The nanobody covered a surface of its target, an N-acetyltransferase domain-containing protein, made up of the N-terminal strand, a nearby loop and one face of a helix from the middle of the chain.

Target sequence: METTLRPATANDLEGILAIVNHNILHSTALYDYNVKSMEYMQQWFTEKQEAGWPVIVADIKGKVAGYGTYGTFRTKDGYKYTVEHSVYVNEDYHGKGIGKMLLADLIVLAKKQGMHSMIAGIDAENKGSIEFHKKFGFREAGLLKEVGFKFNRWLDVVFMELHL

Starting nanobody: QVQLQESGGGLVQAGGSLRLSCAASGFTSDPLGMGWYRQAPGKEREFVAWISSYDKPYYADSVKGRFTISRDNAKNTVYLQMNSLKPEDTAVYYCARWGLDGGRLRYYWGQGTQVTVSS

A model of the two together, with the target as the first chain:
């Protein structure tokens, strides 16, 4: 089974939306409460393209097995060389190294785009994700306690940083 | 100013071959990837083949084993060798380039070249 990494097109948005909405409903990887519409995803993709941020997909047999992106960490001009990334893998495709492929490619893209730092915000209880990022050279930069609220509980968020 | 120009399309009988070319000009940096997409009448544009900045090729399942993508970096050209063509391969084939332009990651598309496969 061959995995293709490629830039997303509009035809990938349904597959990306399925991943986003699964995580909205079932995980602490996204702190949204309400599922998103295709209209929201189309606007989101347009904004990524206009800002010049990447959206990449992992394609297996025509299905979006995962996606990755990065963009603005904070809006003030002094942060313009720092990006925050997101990588998500469709649950049906876990354990195939797709997250590793996506994050590796995003790091290469960010370096080529002239970025200085990449940030990940991670549920502090998600030890697997924390260890995953450490393998790429991210270090824990800070813990914010009880800043997220989802599933009727408070969530601590760890921020991890990679200098590019 | 930047341009992708496809060539090599045409009419061919089923089982035949065509070779598409896509020449890139006006770009100030190397691409991060190039590839081919196609669009049949009334259908959405679909992925065909992609070659990464590391020269690793990828193919849609529907063309795997029949199509070969390659790149000549000295000529800024990507090729699609299409063998064992089927009527289902009839479409306009678009070259795509993804890379940096003014510090922004951008897609560029060619104008397309028609491939028609008769039964």
């Amino acid at each position: 089974m061959e995995t293709t990494l490629r830039p997303a097109t509009a035809n990938d948005l349904e597959g990306i939306l399925a991943i986003v909405n699964h995580n909205i409903l079932h995980s602490t990887a996204l702190y949204d409460y309400n599922v998103k519409s295709m209209e929201y995803m189309q606007q989101w993709f347009t904004e990524k393209q206009e800002a010049g941020w990447p959206v990449i997909v992992a394609d297996i047999k025509g299905k979006v097995a995962g996606y990755g992106t990065y963009g603005t960490f904070r809006t003030k001009d002094g942060y313009k060389y720092t990006v925050e990334h997101s990588v998500y893998v469709n649950e049906d495709y876990h354990g195939k190294g797709i997250g590793k492929m996506l994050l590796a490619d995003l790091i290469v893209l960010a370096k080529k785009q002239g970025m200085h730092s990449m940030i990940a915000g991670i549920d502090a209880e998600n030890k697997g994700s924390i260890e995953f990022h450490k393998k790429f050279g991210f270090r824990e930069a800070g813990l914010l306690k009880e800043v997220g609220f989802k599933f009727n509980r408070w969530l601590d968020v760890v921020f991890m940083e990679l200098h590019l | 100013q930047v341009q992708l120009q496809e060539s090599g399309g045409g009419l061919v009988q089923a089982g035949g071959s065509l070779r598409l070319s896509c020449a890139a000009s006006g770009f100030t940096s190397d691409p991060l990837g190039m590839g081919w997409y196609r669009q049949a009448p009334g259908k959405e544009r679909e992925f065909v083949a992609w070659i990464s900045s590391y020269d690793k090729p990828y193919y849609a399942d529907s063309v795997k084993g029949r199509f070969t993508i390659s790149r000549d970096n000295a000529k800024n050209t990507v090729y699609l060798q299409m063998n064992s063509l089927k009527p289902e391969d009839t479409a306009v084939y678009y070259c795509a380039r993804w890379g940096l332009d003014g510090g922004r990651l951008r897609y560029y598309w060619g104008q397309g070249t028609q491939v028609t496969v008769s039964s």

Residues are numbered sequentially along each chain, without an antibody numbering scheme. All structures and binding effects described here were computed, not measured. Each variant was built on the baseline, meaning the best design up to that point, and compared with it.

Replacing Y with S at position 58, in CDR2, left predicted affinity about the same. Serine rested against target T4 as tyrosine had, which suggests that the ring added little in this setting. The starting design remained the baseline.

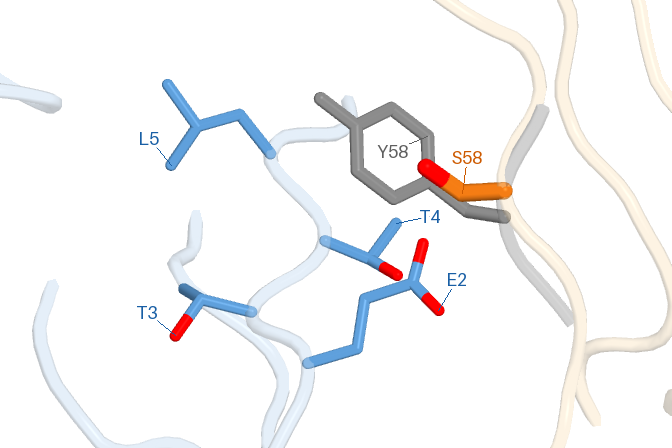
Y to S at position 58 near target E2, T3, T4 and L5, with the old side chain in gray, the new one in orange and target residues in blue. These views use one predicted model apiece and draw its polar contacts as dashes; the text counts only contacts that most of the models share.

With L to N at position 105, in CDR3, the nanobody was predicted to bind far worse. The leucine had lain against target P54, L109 and Q113 while its backbone hydrogen-bonded to that of target G52. The variant could not be placed reliably, so its contacts are unknown, but a polar amide probably suited this largely nonpolar spot poorly.

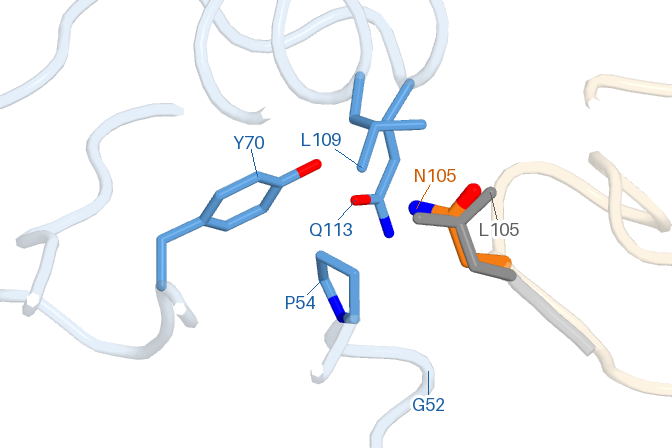
L to N at position 105, with target G52, P54, Y70, L109 and Q113.

L to I at position 105 greatly increased predicted affinity. Isoleucine kept the backbone bond to target G52 and the contacts with P54 and Q113, but no longer reached L109. Along the target helix, binder L32 now met L109, binder S53 met K112, and binder Y54 hydrogen-bonded to D105, while a bond to target E50 and a contact with T9 were lost elsewhere. Branching closer to the backbone may have let the neighbouring loops settle better. This variant became the baseline.

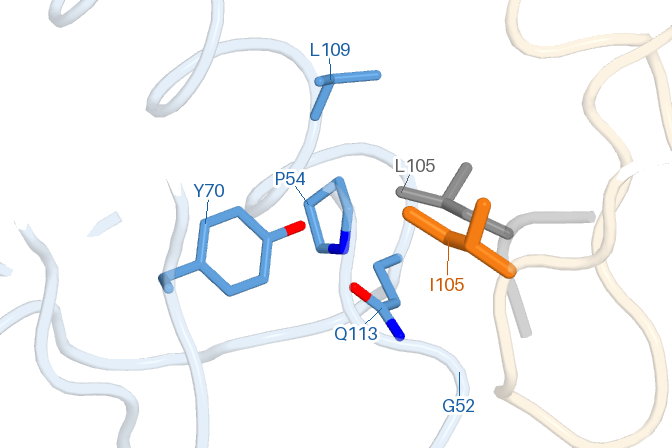
L to I at position 105, with target G52, P54, Y70, L109 and Q113.

A variant combining Y to K at position 54 with G to T at position 103 was far less likely to bind, by the model. In CDR2, lysine lost the tyrosine's hydrogen bond to target D105 and found no stable partner, despite their opposite charges. In CDR3, threonine preserved the backbone bond to target Q113. The visible loss was at position 54, but neither replacement was tested alone, and both were dropped.

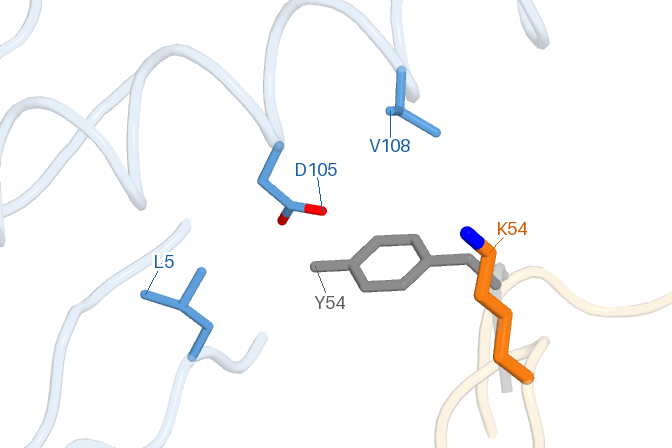
Y to K at position 54, with target L5, D105 and V108.

The modelled interface deteriorated sharply with I to F at position 105. Phenylalanine retained the contacts with target G52, P54 and Q113 and added L109, and other CDR3 residues gained interactions. However, binder L32, F47 and S53 lost their contacts with target L109, T4 and K112, respectively. The larger ring may have favored CDR3 at the expense of the rest of the binding face, and isoleucine stayed.

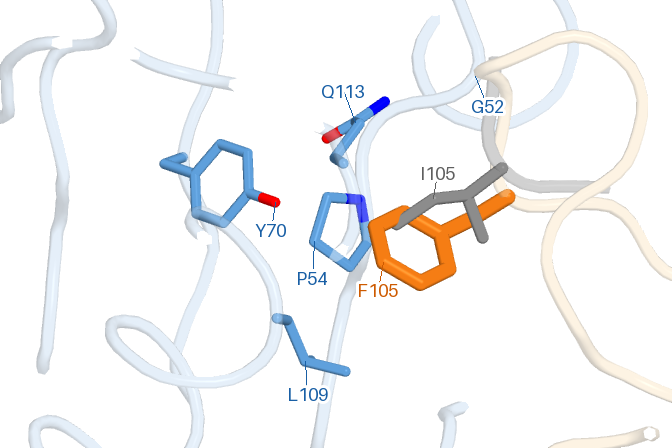
I to F at position 105, with target G52, P54, Y70, L109 and Q113.

Y to L at position 54 was predicted to improve binding. In place of the tyrosine's hydrogen bond to target D105, leucine fitted against A104, D105 and V108 on the helix. Binder S53 took over hydrogen bonding to D105, although the framework gave up a contact with target T9. A nonpolar side chain plausibly suited the alanine and valine, with the serine satisfying the aspartate. The replacement was carried forward.

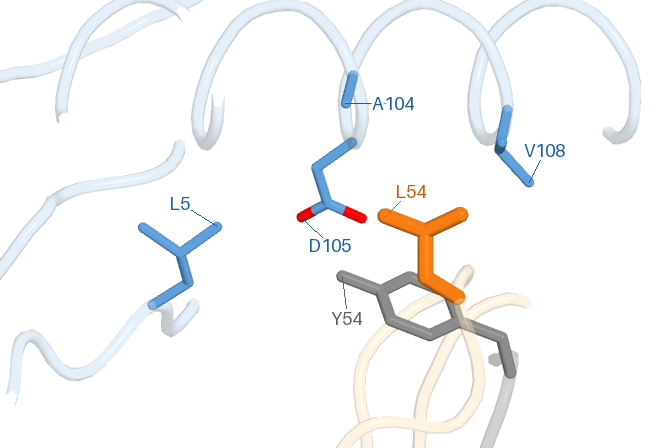
Y to L at position 54, with target L5, A104, D105 and V108.

Predicted affinity decreased with P to R at position 31, in CDR1. Proline had only grazed target K112, whereas the arginine and its neighbour D30 both hydrogen-bonded to it through their backbones. Meanwhile, binder S53 lost its bonds to target D105 and its contact with V108. The gain in CDR1 apparently did not repay the loss in CDR2, so proline was kept.

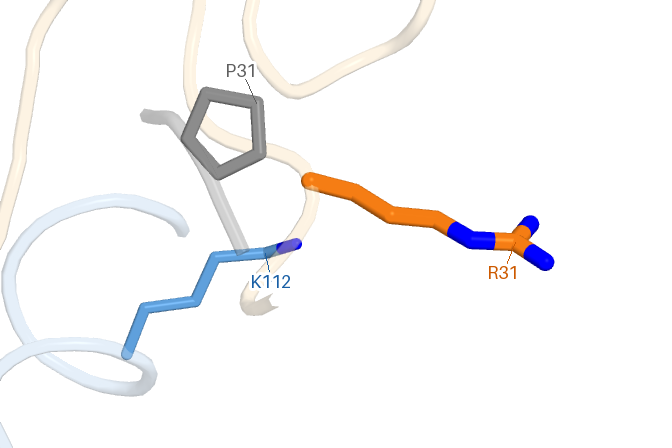
P to R at position 31 beside target K112, with the old binder superimposed on the new pose.

L to D at position 100, in CDR3, was predicted to impair binding severely. Leucine had leaned on target Q113, and the aspartate variant yielded no dependable structure of the complex. One possible reason is the cost of stripping water from a short, charged side chain where a nonpolar one had sat. The baseline was unchanged.

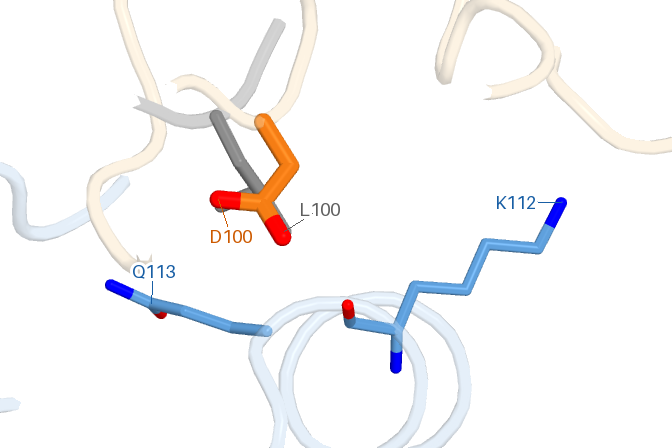
L to D at position 100, with target K112 and Q113.

Together, S to V at position 53 and I to F at position 105 gave a nanobody predicted to bind far worse. Serine had engaged target D105, V108, L109 and K112, but valine made no lasting contact here, and binder L54 came away from target A104 and V108. Phenylalanine again reached target L109. Its earlier result made it the likelier cause, leaving the valine's own effect unresolved. The pair was not kept.

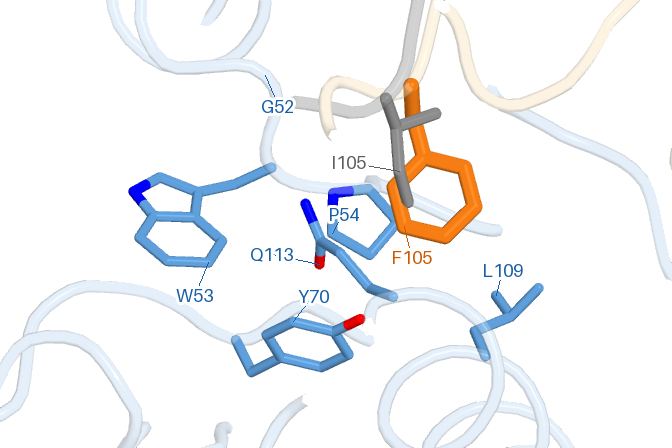
I to F at position 105, with target G52, W53, P54, Y70, L109 and Q113.

S to Y at position 53 caused a large decrease in predicted affinity. Tyrosine still hydrogen-bonded to target D105 and touched V108 and K112, but lacked the serine's bonds to the D105 backbone and to K112, and its contact with L109. Binder L54 also lost target A104 and V108. The ring was probably too bulky for CDR2 to lie close to the helix, and the baseline stood.

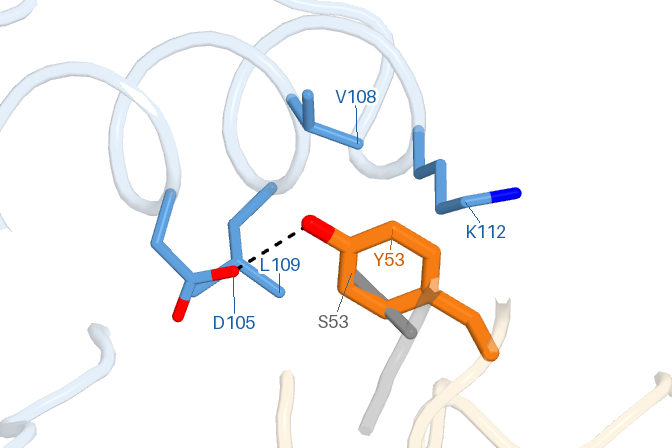
S to Y at position 53 near target D105, V108, L109 and K112, with the old binder superimposed on the new pose.

When S to V at position 53 was paired with Y to L at position 107, the modelled interface improved. Valine gave up the serine's hydrogen bonds but nestled against target D105, V108, L109 and K112, a patch with enough nonpolar surface to suit a small branched side chain. In CDR3, leucine lost the tyrosine's contact with target P7 and made no consistent new one. The gain could not be assigned to either replacement alone, and both entered the baseline.

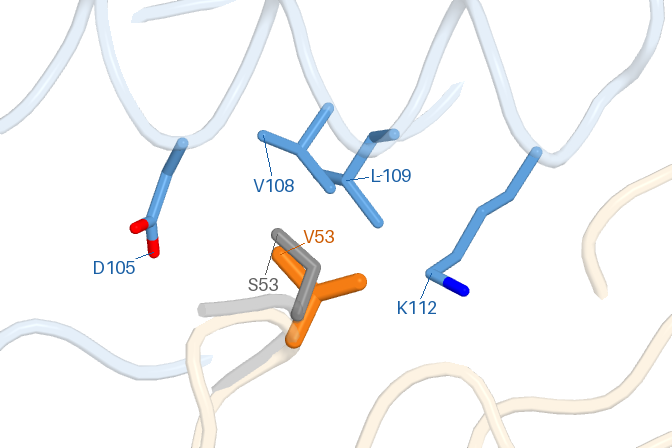
S to V at position 53, with target D105, V108, L109 and K112.

L to M at position 32, in CDR1, made no appreciable difference to predicted binding. Methionine kept the contact with target K112 but not with L109, which binder I105 picked up. The exchange may have roughly balanced out, and leucine was retained.

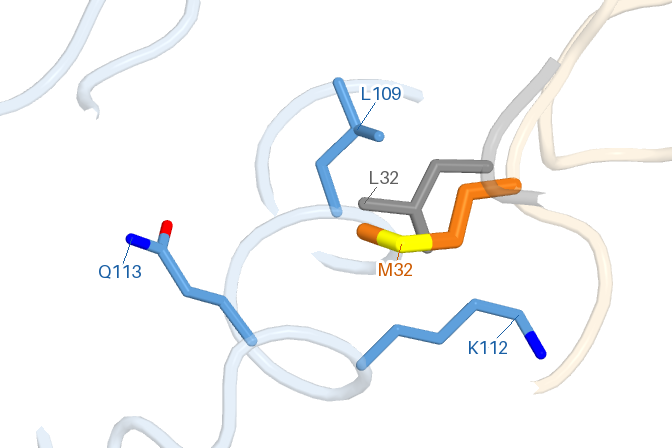
L to M at position 32, with target L109, K112 and Q113.

Y to D at position 58 with I to P at position 105 made binding far less likely, by the model. In the baseline, the tyrosine had covered target T4, L5 and M101, and the isoleucine had paired its backbone with target G52. No reliable arrangement emerged for the variant. Proline lacks the amide hydrogen that such pairing can require, and aspartate would have brought charge to a partly nonpolar patch, so either could have contributed. Neither was kept.

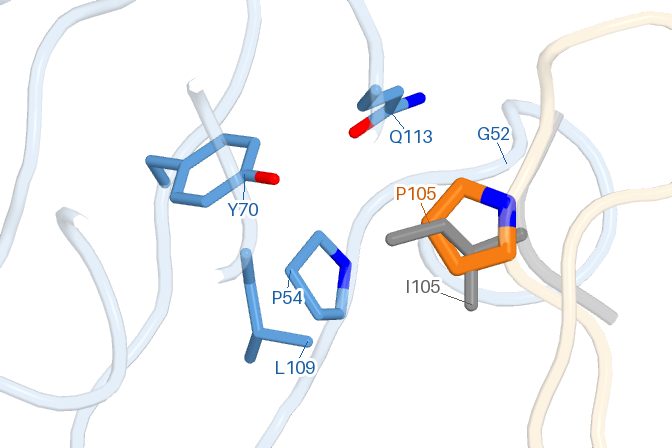
I to P at position 105, with target G52, P54, Y70, L109 and Q113.

After Y to W at position 59, in CDR2, the nanobody was predicted to bind about as well as before. Both residues hydrogen-bonded to target T4 through the backbone, which probably explains why the choice of ring mattered little. Tyrosine stayed.

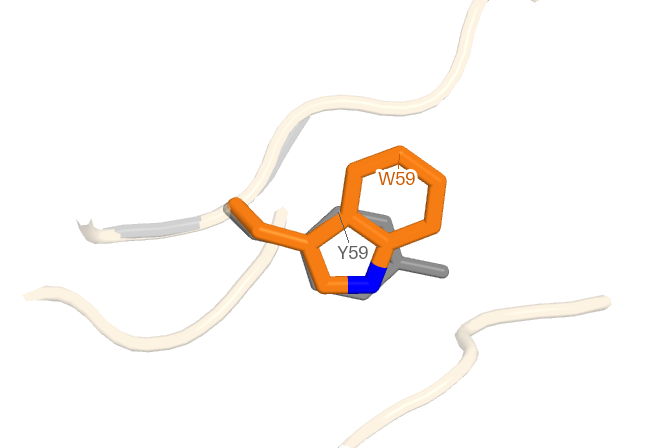
Y to W at position 59, with no target residue near enough to be drawn.

P to I at position 57, also in CDR2, left predicted affinity essentially level. Neither side chain held a contact with the target, and small shifts around target P7, T9 and N11 brought no net benefit. The replacement was not adopted.

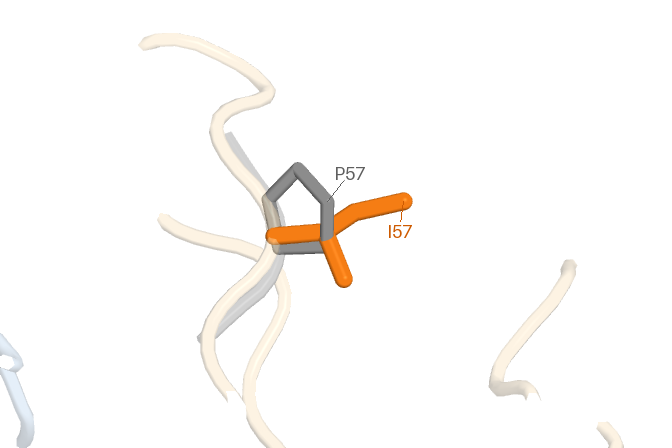
P to I at position 57, with no target residue near enough to be drawn.

The best design carried S to V at position 53, Y to L at position 54, L to I at position 105 and Y to L at position 107. It was predicted to bind far better than the start, and its interface was modelled with confidence.

Final nanobody: QVQLQESGGGLVQAGGSLRLSCAASGFTSDPLGMGWYRQAPGKEREFVAWISVLDKPYYADSVKGRFTISRDNAKNTVYLQMNSLKPEDTAVYYCARWGLDGGRIRLYWGQGTQVTVSS

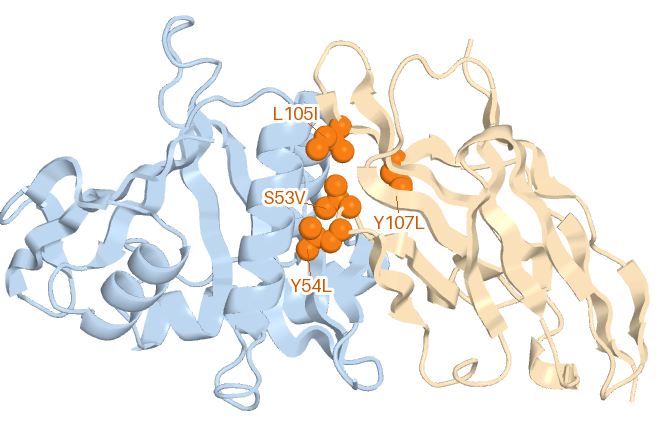
The whole final complex, with the target in pale blue, the binder in pale orange and the side chains that differ from the start as orange spheres.

Against this target, the predictions favored isoleucine at binder position 105, with its backbone paired to target G52 and its side chain against P54 and Q113. Shape appeared to matter as well as hydrophobicity, since leucine and phenylalanine both fared far worse. On the target helix, they favored leucine at binder position 54, over A104 and V108, and a small residue at position 53, either serine or, alongside L107, valine. Binder L100 against target Q113 also appeared worth preserving.

Binder F47, W50 and W98 supplied aromatic contacts along the target's N-terminal strand, but were never varied. Positions 32, 57, 58 and 59 each tolerated a replacement without gain. The predictions argued against bulky rings at positions 53 and 105, asparagine at 105, aspartate at 100 and arginine at 31, and less directly against lysine at 54, aspartate at 58, threonine at 103 and proline at 105, which were seen only in pairs. Overall, they favored compact, mostly nonpolar side chains that let CDR2 and CDR3 sit against the target together.